Side-chain replacements in a minibinder against TraD

The target was conjugal transfer protein TraD from Hyphomicrobiales.

Target sequence: MHERRYRASQTEARKKDAREKIQLGGLVVKAGLRSADRAVILGALIDAAARLSDATERARLAAIGKAIFDNDSEETDAADRTGDDDVGSRSGAPGD

Starting binder sequence: SQEAEETANDATIDALVEEFFAVNAKFNEKIRKNGGIASKKIKKQYKKDFKAFAKKFLKLIKKTGDPDDEELYGLMLNVYSFQLSQ

All structures here were predicted, and the changes in binding were computed from them rather than measured.

1. Under N28D, the binder's predicted affinity moved downward. Asn28, in the binder's first helix, had rested against target Arg34. Aspartate has nearly the same shape and might seem a natural partner for arginine, but the variant could not be placed reliably on the target, so its contacts offered no explanation.

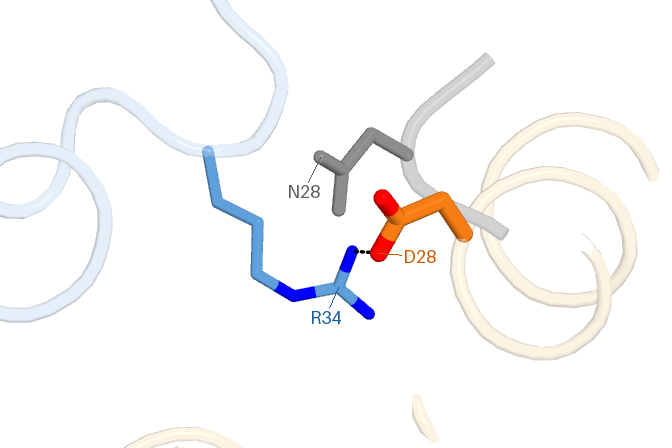
N28D beside target Arg34, with the old side chain in gray, the new one in orange and the target in blue. Dashes in these pictures mark polar contacts in a single prediction; the description keeps to bonds found in a majority of the models.

2. In silico, the V17Y variant's affinity declined relative to the parent sequence. Val17 of the first helix had sat against target Ala18, and with tyrosine the binding mode became uncertain. A close fit between two small side chains probably left little room for an aromatic ring.

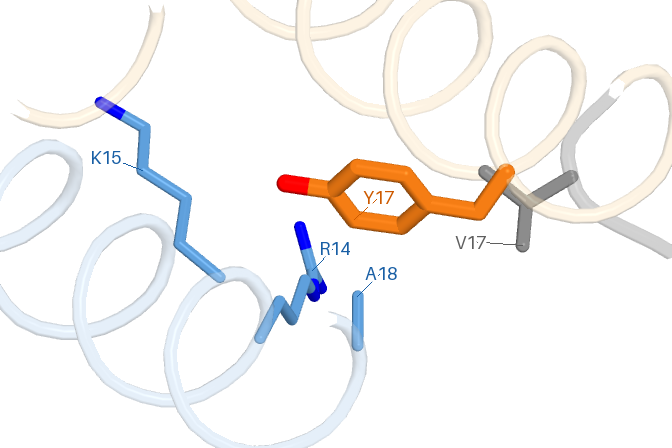
V17Y with target Arg14, Lys15 and Ala18.

3. With F21D, affinity was expected to stay about where it was. Phe21 of the first helix had covered target Lys21 and Ile22, whereas aspartate found no lasting partner. The binder shifted, losing contacts with target Ala18 and Ser35 while its Phe82 reached target Gly26. These changes did not explain why losing the ring cost so little. The parent sequence was kept.

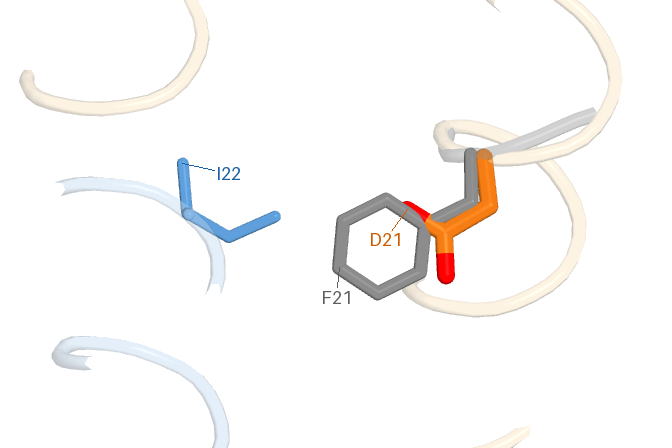
F21D near target Ile22, with the old binder overlaid on the new pose.

4. The Q86V variant was a weaker predicted binder than the parent sequence. Gln86, the binder's last residue, had lain against target Arg34. No dependable complex emerged with valine, which may be too short or too nonpolar to accompany that arginine.

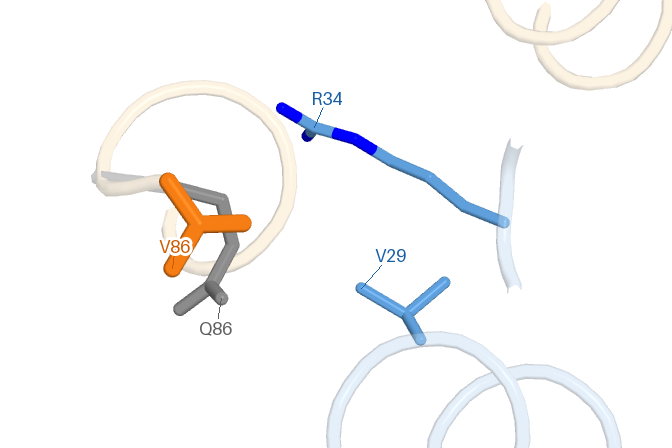
Q86V overlaid on the earlier pose, with target Val29 and Arg34.

5. L75V was likely a wash. Leu75, in the binder's third helix, had touched target Arg19 and Gln23, and valine kept both and added Ile22. Binder Glu71 gained a salt bridge to target Arg19, but binder Asp68 approached the like-charged target Glu12, and binder Phe21 left target Lys21. Gains and losses may have cancelled, and leucine stayed.

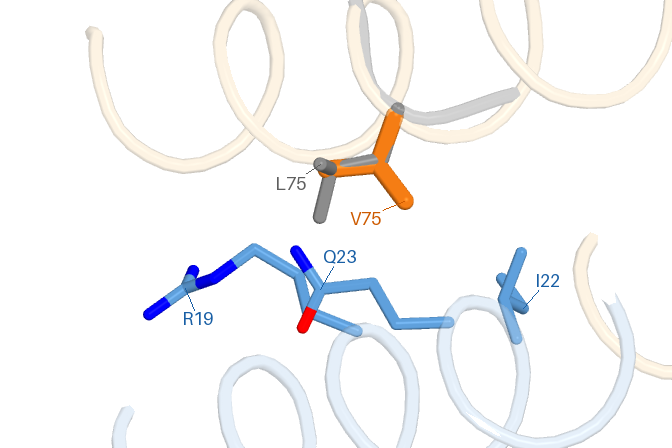
L75V with target Arg19, Ile22 and Gln23, the old binder overlaid on the new pose.

6. Under N28E/Q83V, computed affinity fell. Both binder residues had met target Arg34: Asn28 lay against it, while Gln83 of the third helix hydrogen-bonded to it through backbone and side chain and also touched target Val29. Valine's side chain cannot form such bonds, but with no trustworthy pose, neither replacement could be singled out.

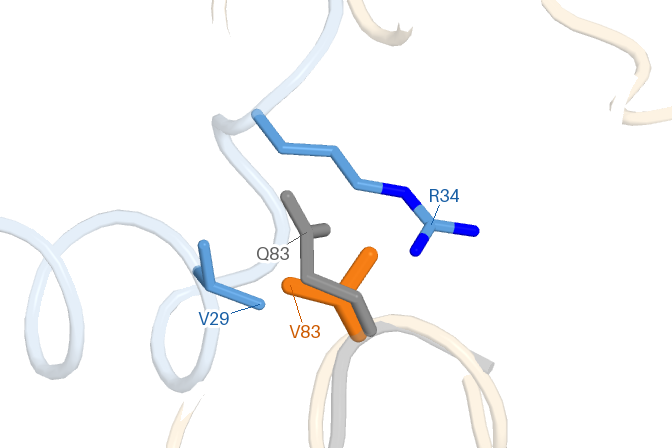
Q83V overlaid on the earlier pose, with target Val29 and Arg34.

7. In silico, the Q83F variant's affinity dropped below that of the parent sequence, and its placement was uncertain. Phenylalanine could in principle cover target Val29, but it lacks the amide that binder Gln83 offered to target Arg34. This suggested that the polar contact mattered.

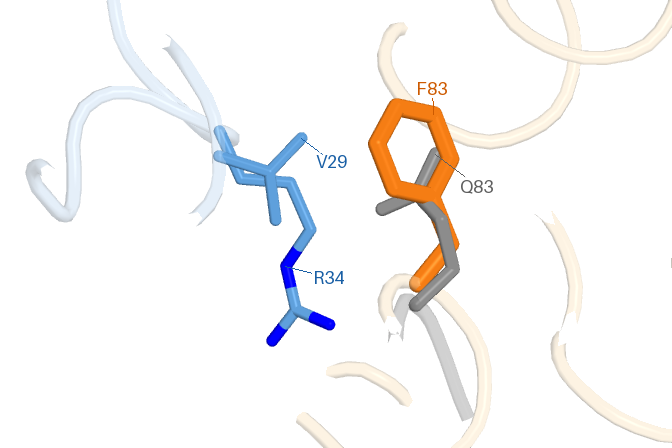
Q83F with target Val29 and Arg34.

8. With L75R/Q86E, affinity was expected to decrease. Binder Leu75 had leaned on target Arg19 and Gln23, and binder Gln86 on target Arg34. A new arginine beside target Arg19 could be repelled, although the paired replacements and the lack of a convincing complex left the cause open.

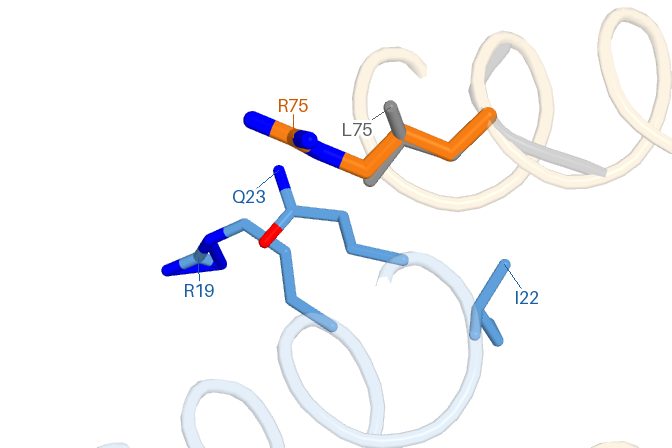
L75R overlaid on the earlier pose, with target Arg19, Ile22 and Gln23.

9. The F82A/Q83Y variant was modelled as a weaker binder than the parent sequence, with no well-defined pose. Alanine removed the binder ring that had covered target Val29 and Lys30, and tyrosine replaced the glutamine bonded to target Arg34. Either loss could have been responsible.

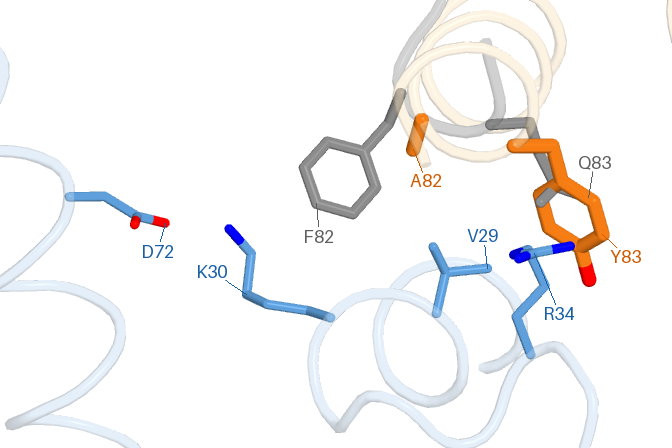
F82A/Q83Y with target Val29, Lys30, Arg34 and Asp72.

10. E3N/L75I was likely a setback. Asparagine removed a binder charge that had sat near the target's own Glu3, and isoleucine kept a hydrophobic side chain where leucine had met target Arg19 and Gln23. Both looked mild, especially as valine had been tolerated at binder position 75, yet no reliable pose emerged and the decline went unexplained.

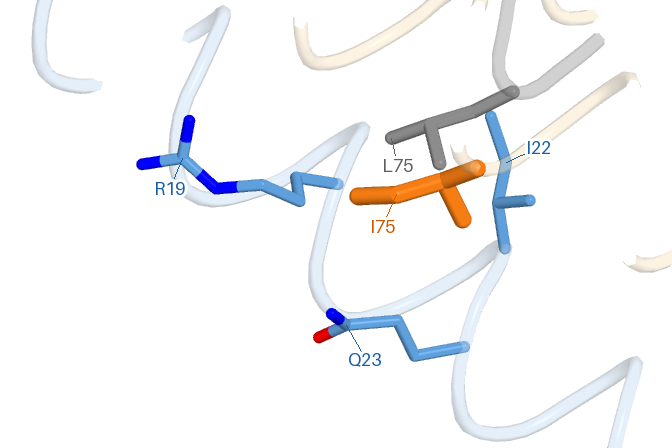
L75I with target Arg19, Ile22 and Gln23.

11. Under I13F, predicted affinity moved sharply upward. Ile13 of the first helix had only grazed target Lys15, whereas phenylalanine settled against both Lys15 and Ala18. Binder Asp10 also gained a backbone hydrogen bond to target Arg14. The ring probably filled unused space, with the lysine's hydrocarbon stem and the alanine's methyl group supplying a nonpolar surface on an otherwise highly charged helix. This variant became the parent sequence.

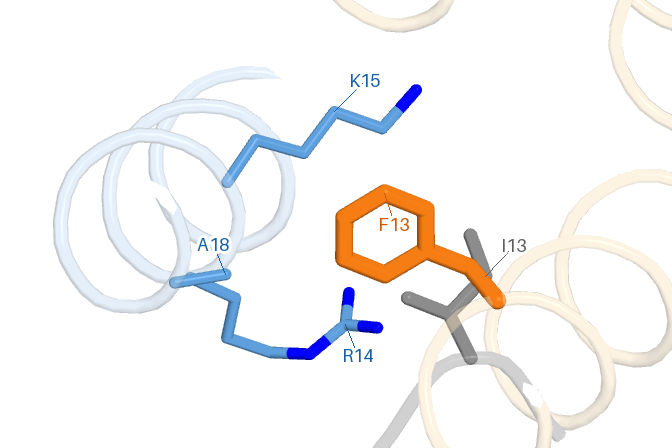
I13F with target Arg14, Lys15 and Ala18.

12. In silico, the L75W variant's affinity declined steeply relative to the new parent sequence. There, binder Leu75 had spanned target Arg19, Ile22 and Gln23, but tryptophan retained only Gln23. The pose shifted, costing binder Asp10 its packing and backbone hydrogen bond with target Arg14 and separating binder Ile31 from target Ser35. The indole was probably too bulky for a site that accepted leucine or valine, and seemed to disturb even distant contacts.

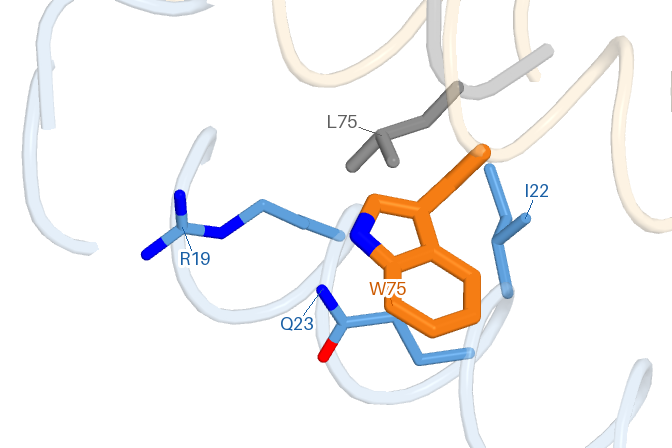
L75W with target Arg19, Ile22 and Gln23.

13. With E3D/R32P, affinity was expected to fall. Aspartate preserved the binder's salt bridge to target Arg7 and remained near target Glu3. Proline exchanged binder Arg32's packing against target Ser35 for a backbone hydrogen bond. The binder moved and picked up contacts, including a salt bridge from its Lys33 to target Asp37, so the contacts alone did not account for the loss. Proline may have strained the end of the first helix, but it was not tested alone.

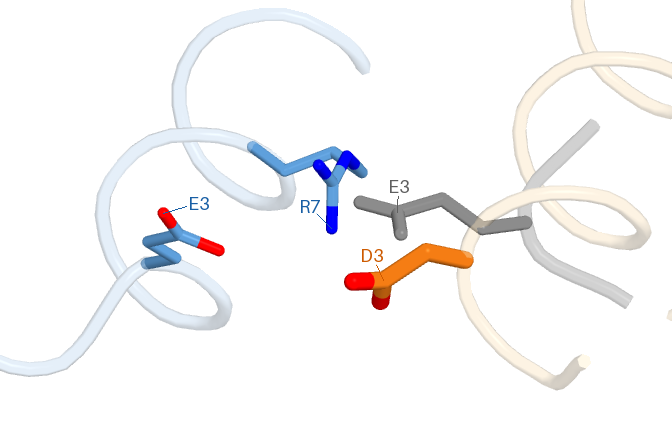
E3D with target Glu3 and Arg7.

14. The F50N variant was about equal to the parent sequence in predicted binding. Phe50, in the binder's second helix, had made no consistent contact with the target, while asparagine touched target Pro94. That contact near the end of the target chain apparently added little, and the replacement was not kept.

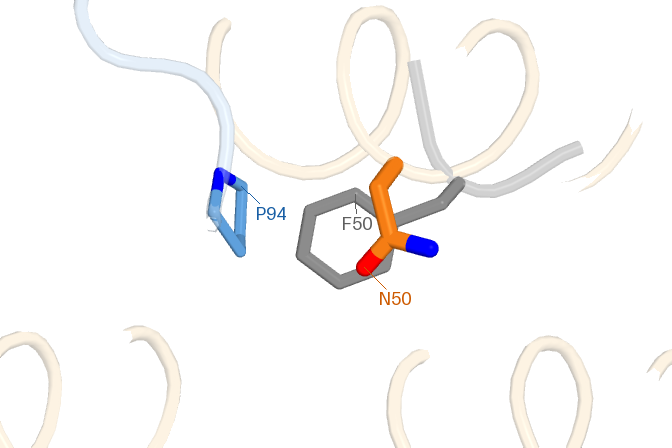
F50N with target Pro94.

15. F82L was likely an improvement. In the third helix, leucine kept the contacts that phenylalanine had made with target Val29 and Lys30 and added target Gly26. Far away, binder Glu6 gained a salt bridge to target Arg7. Glycine leaves a shallow hollow on a helix, which leucine may have fitted better than a rigid ring. F82L joined I13F in the parent sequence.

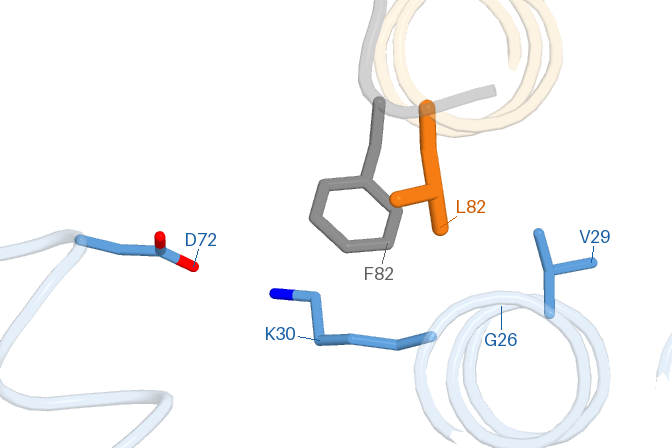
F82L with target Gly26, Val29, Lys30 and Asp72.

16. Under E3Y/R32Q, computed affinity hardly moved. Tyrosine only brushed target Arg7, as binder Glu3 had in this parent sequence. Glutamine stayed against target Ser35 and added a hydrogen bond to its backbone as the pose shifted. Such a bond may do little more than replace one to water. Neither replacement was carried forward.

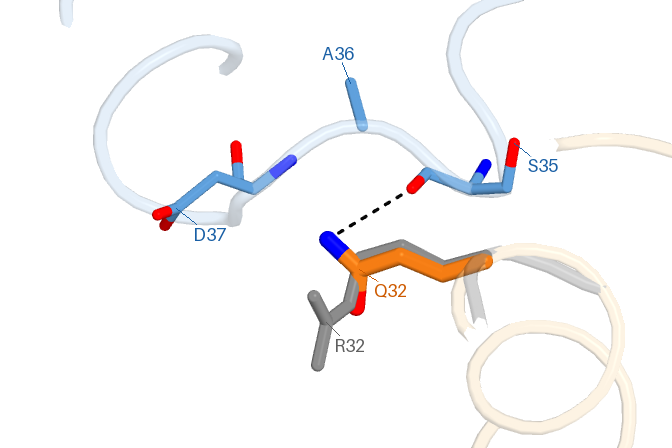
R32Q with target Ser35, Ala36 and Asp37, the old binder overlaid on the new pose.

17. In silico, the T7I/L72I variant's affinity improved over the parent sequence. Binder position 7 scarcely reached target Arg7 before or after. In the third helix, Leu72 had touched target Ala18, Arg19 and Ile22, whereas isoleucine lay against Lys15 and Arg19. Target Arg19 also gained a salt bridge from binder Asp68 and packing from binder Glu71. Closer engagement of that arginine was a plausible cause, although neither replacement was tested separately. Both were kept.

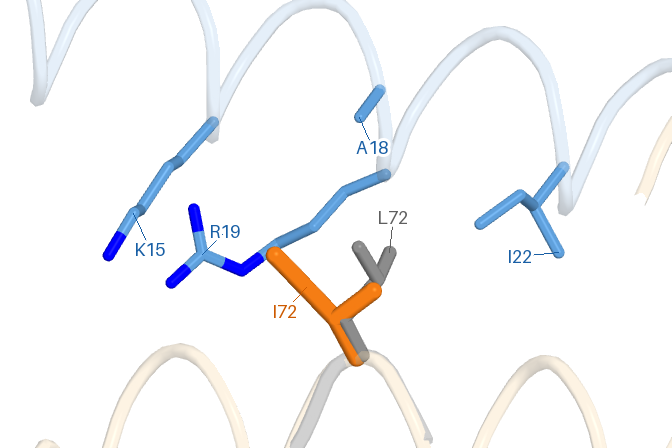
L72I with target Lys15, Ala18, Arg19 and Ile22.

The best design overall carried T7I/I13F/L72I/F82L and was predicted, with a confidently modelled interface, to bind far better than the starting binder.

Final binder sequence: SQEAEEIANDATFDALVEEFFAVNAKFNEKIRKNGGIASKKIKKQYKKDFKAFAKKFLKLIKKTGDPDDEEIYGLMLNVYSLQLSQ

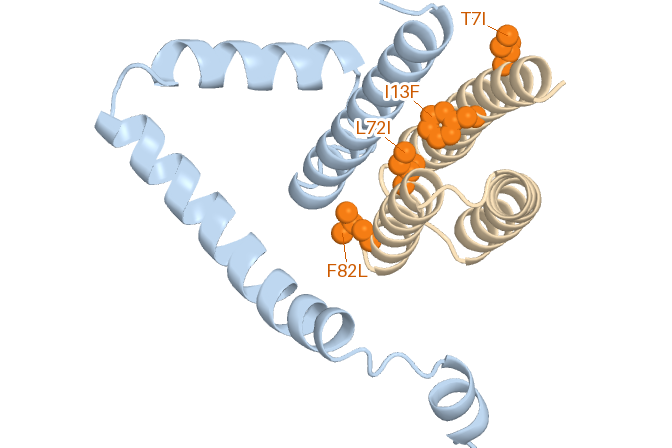
The final complex, with the target in pale blue, the binder in pale orange and the side chains that differ from the start as orange spheres.

For this target, the predictions favored hydrophobic side chains on the binder's first and third helices, bordered by acidic ones. Binder Asp10 and Asp14 paired with target Arg14, binder Asp66 and Asp69 with target Lys15, and binder Asp68 and Glu71 with target Arg19, although none of these was varied. Among the binder's hydrophobic positions, the preferred size depended on the site: an aromatic ring at 13, a small valine at 17, leucine or valine at 75, and leucine at 82. Isoleucine at 72 was favored together with isoleucine at 7. Around target Arg34, the neutral amides of binder Asn28, Gln83 and Gln86 fared better than every variant that replaced them.

The predictions disfavored large aromatics at binder positions 17, 75 and 83, aspartate at 28, valine at 86 and, less certainly, proline at 32 and arginine at 75. The binder tolerated F21D, F50N and E3Y/R32Q without benefit. Its largest predicted gain came from extending a side chain that had barely reached the target onto the nonpolar patch at target Lys15 and Ala18.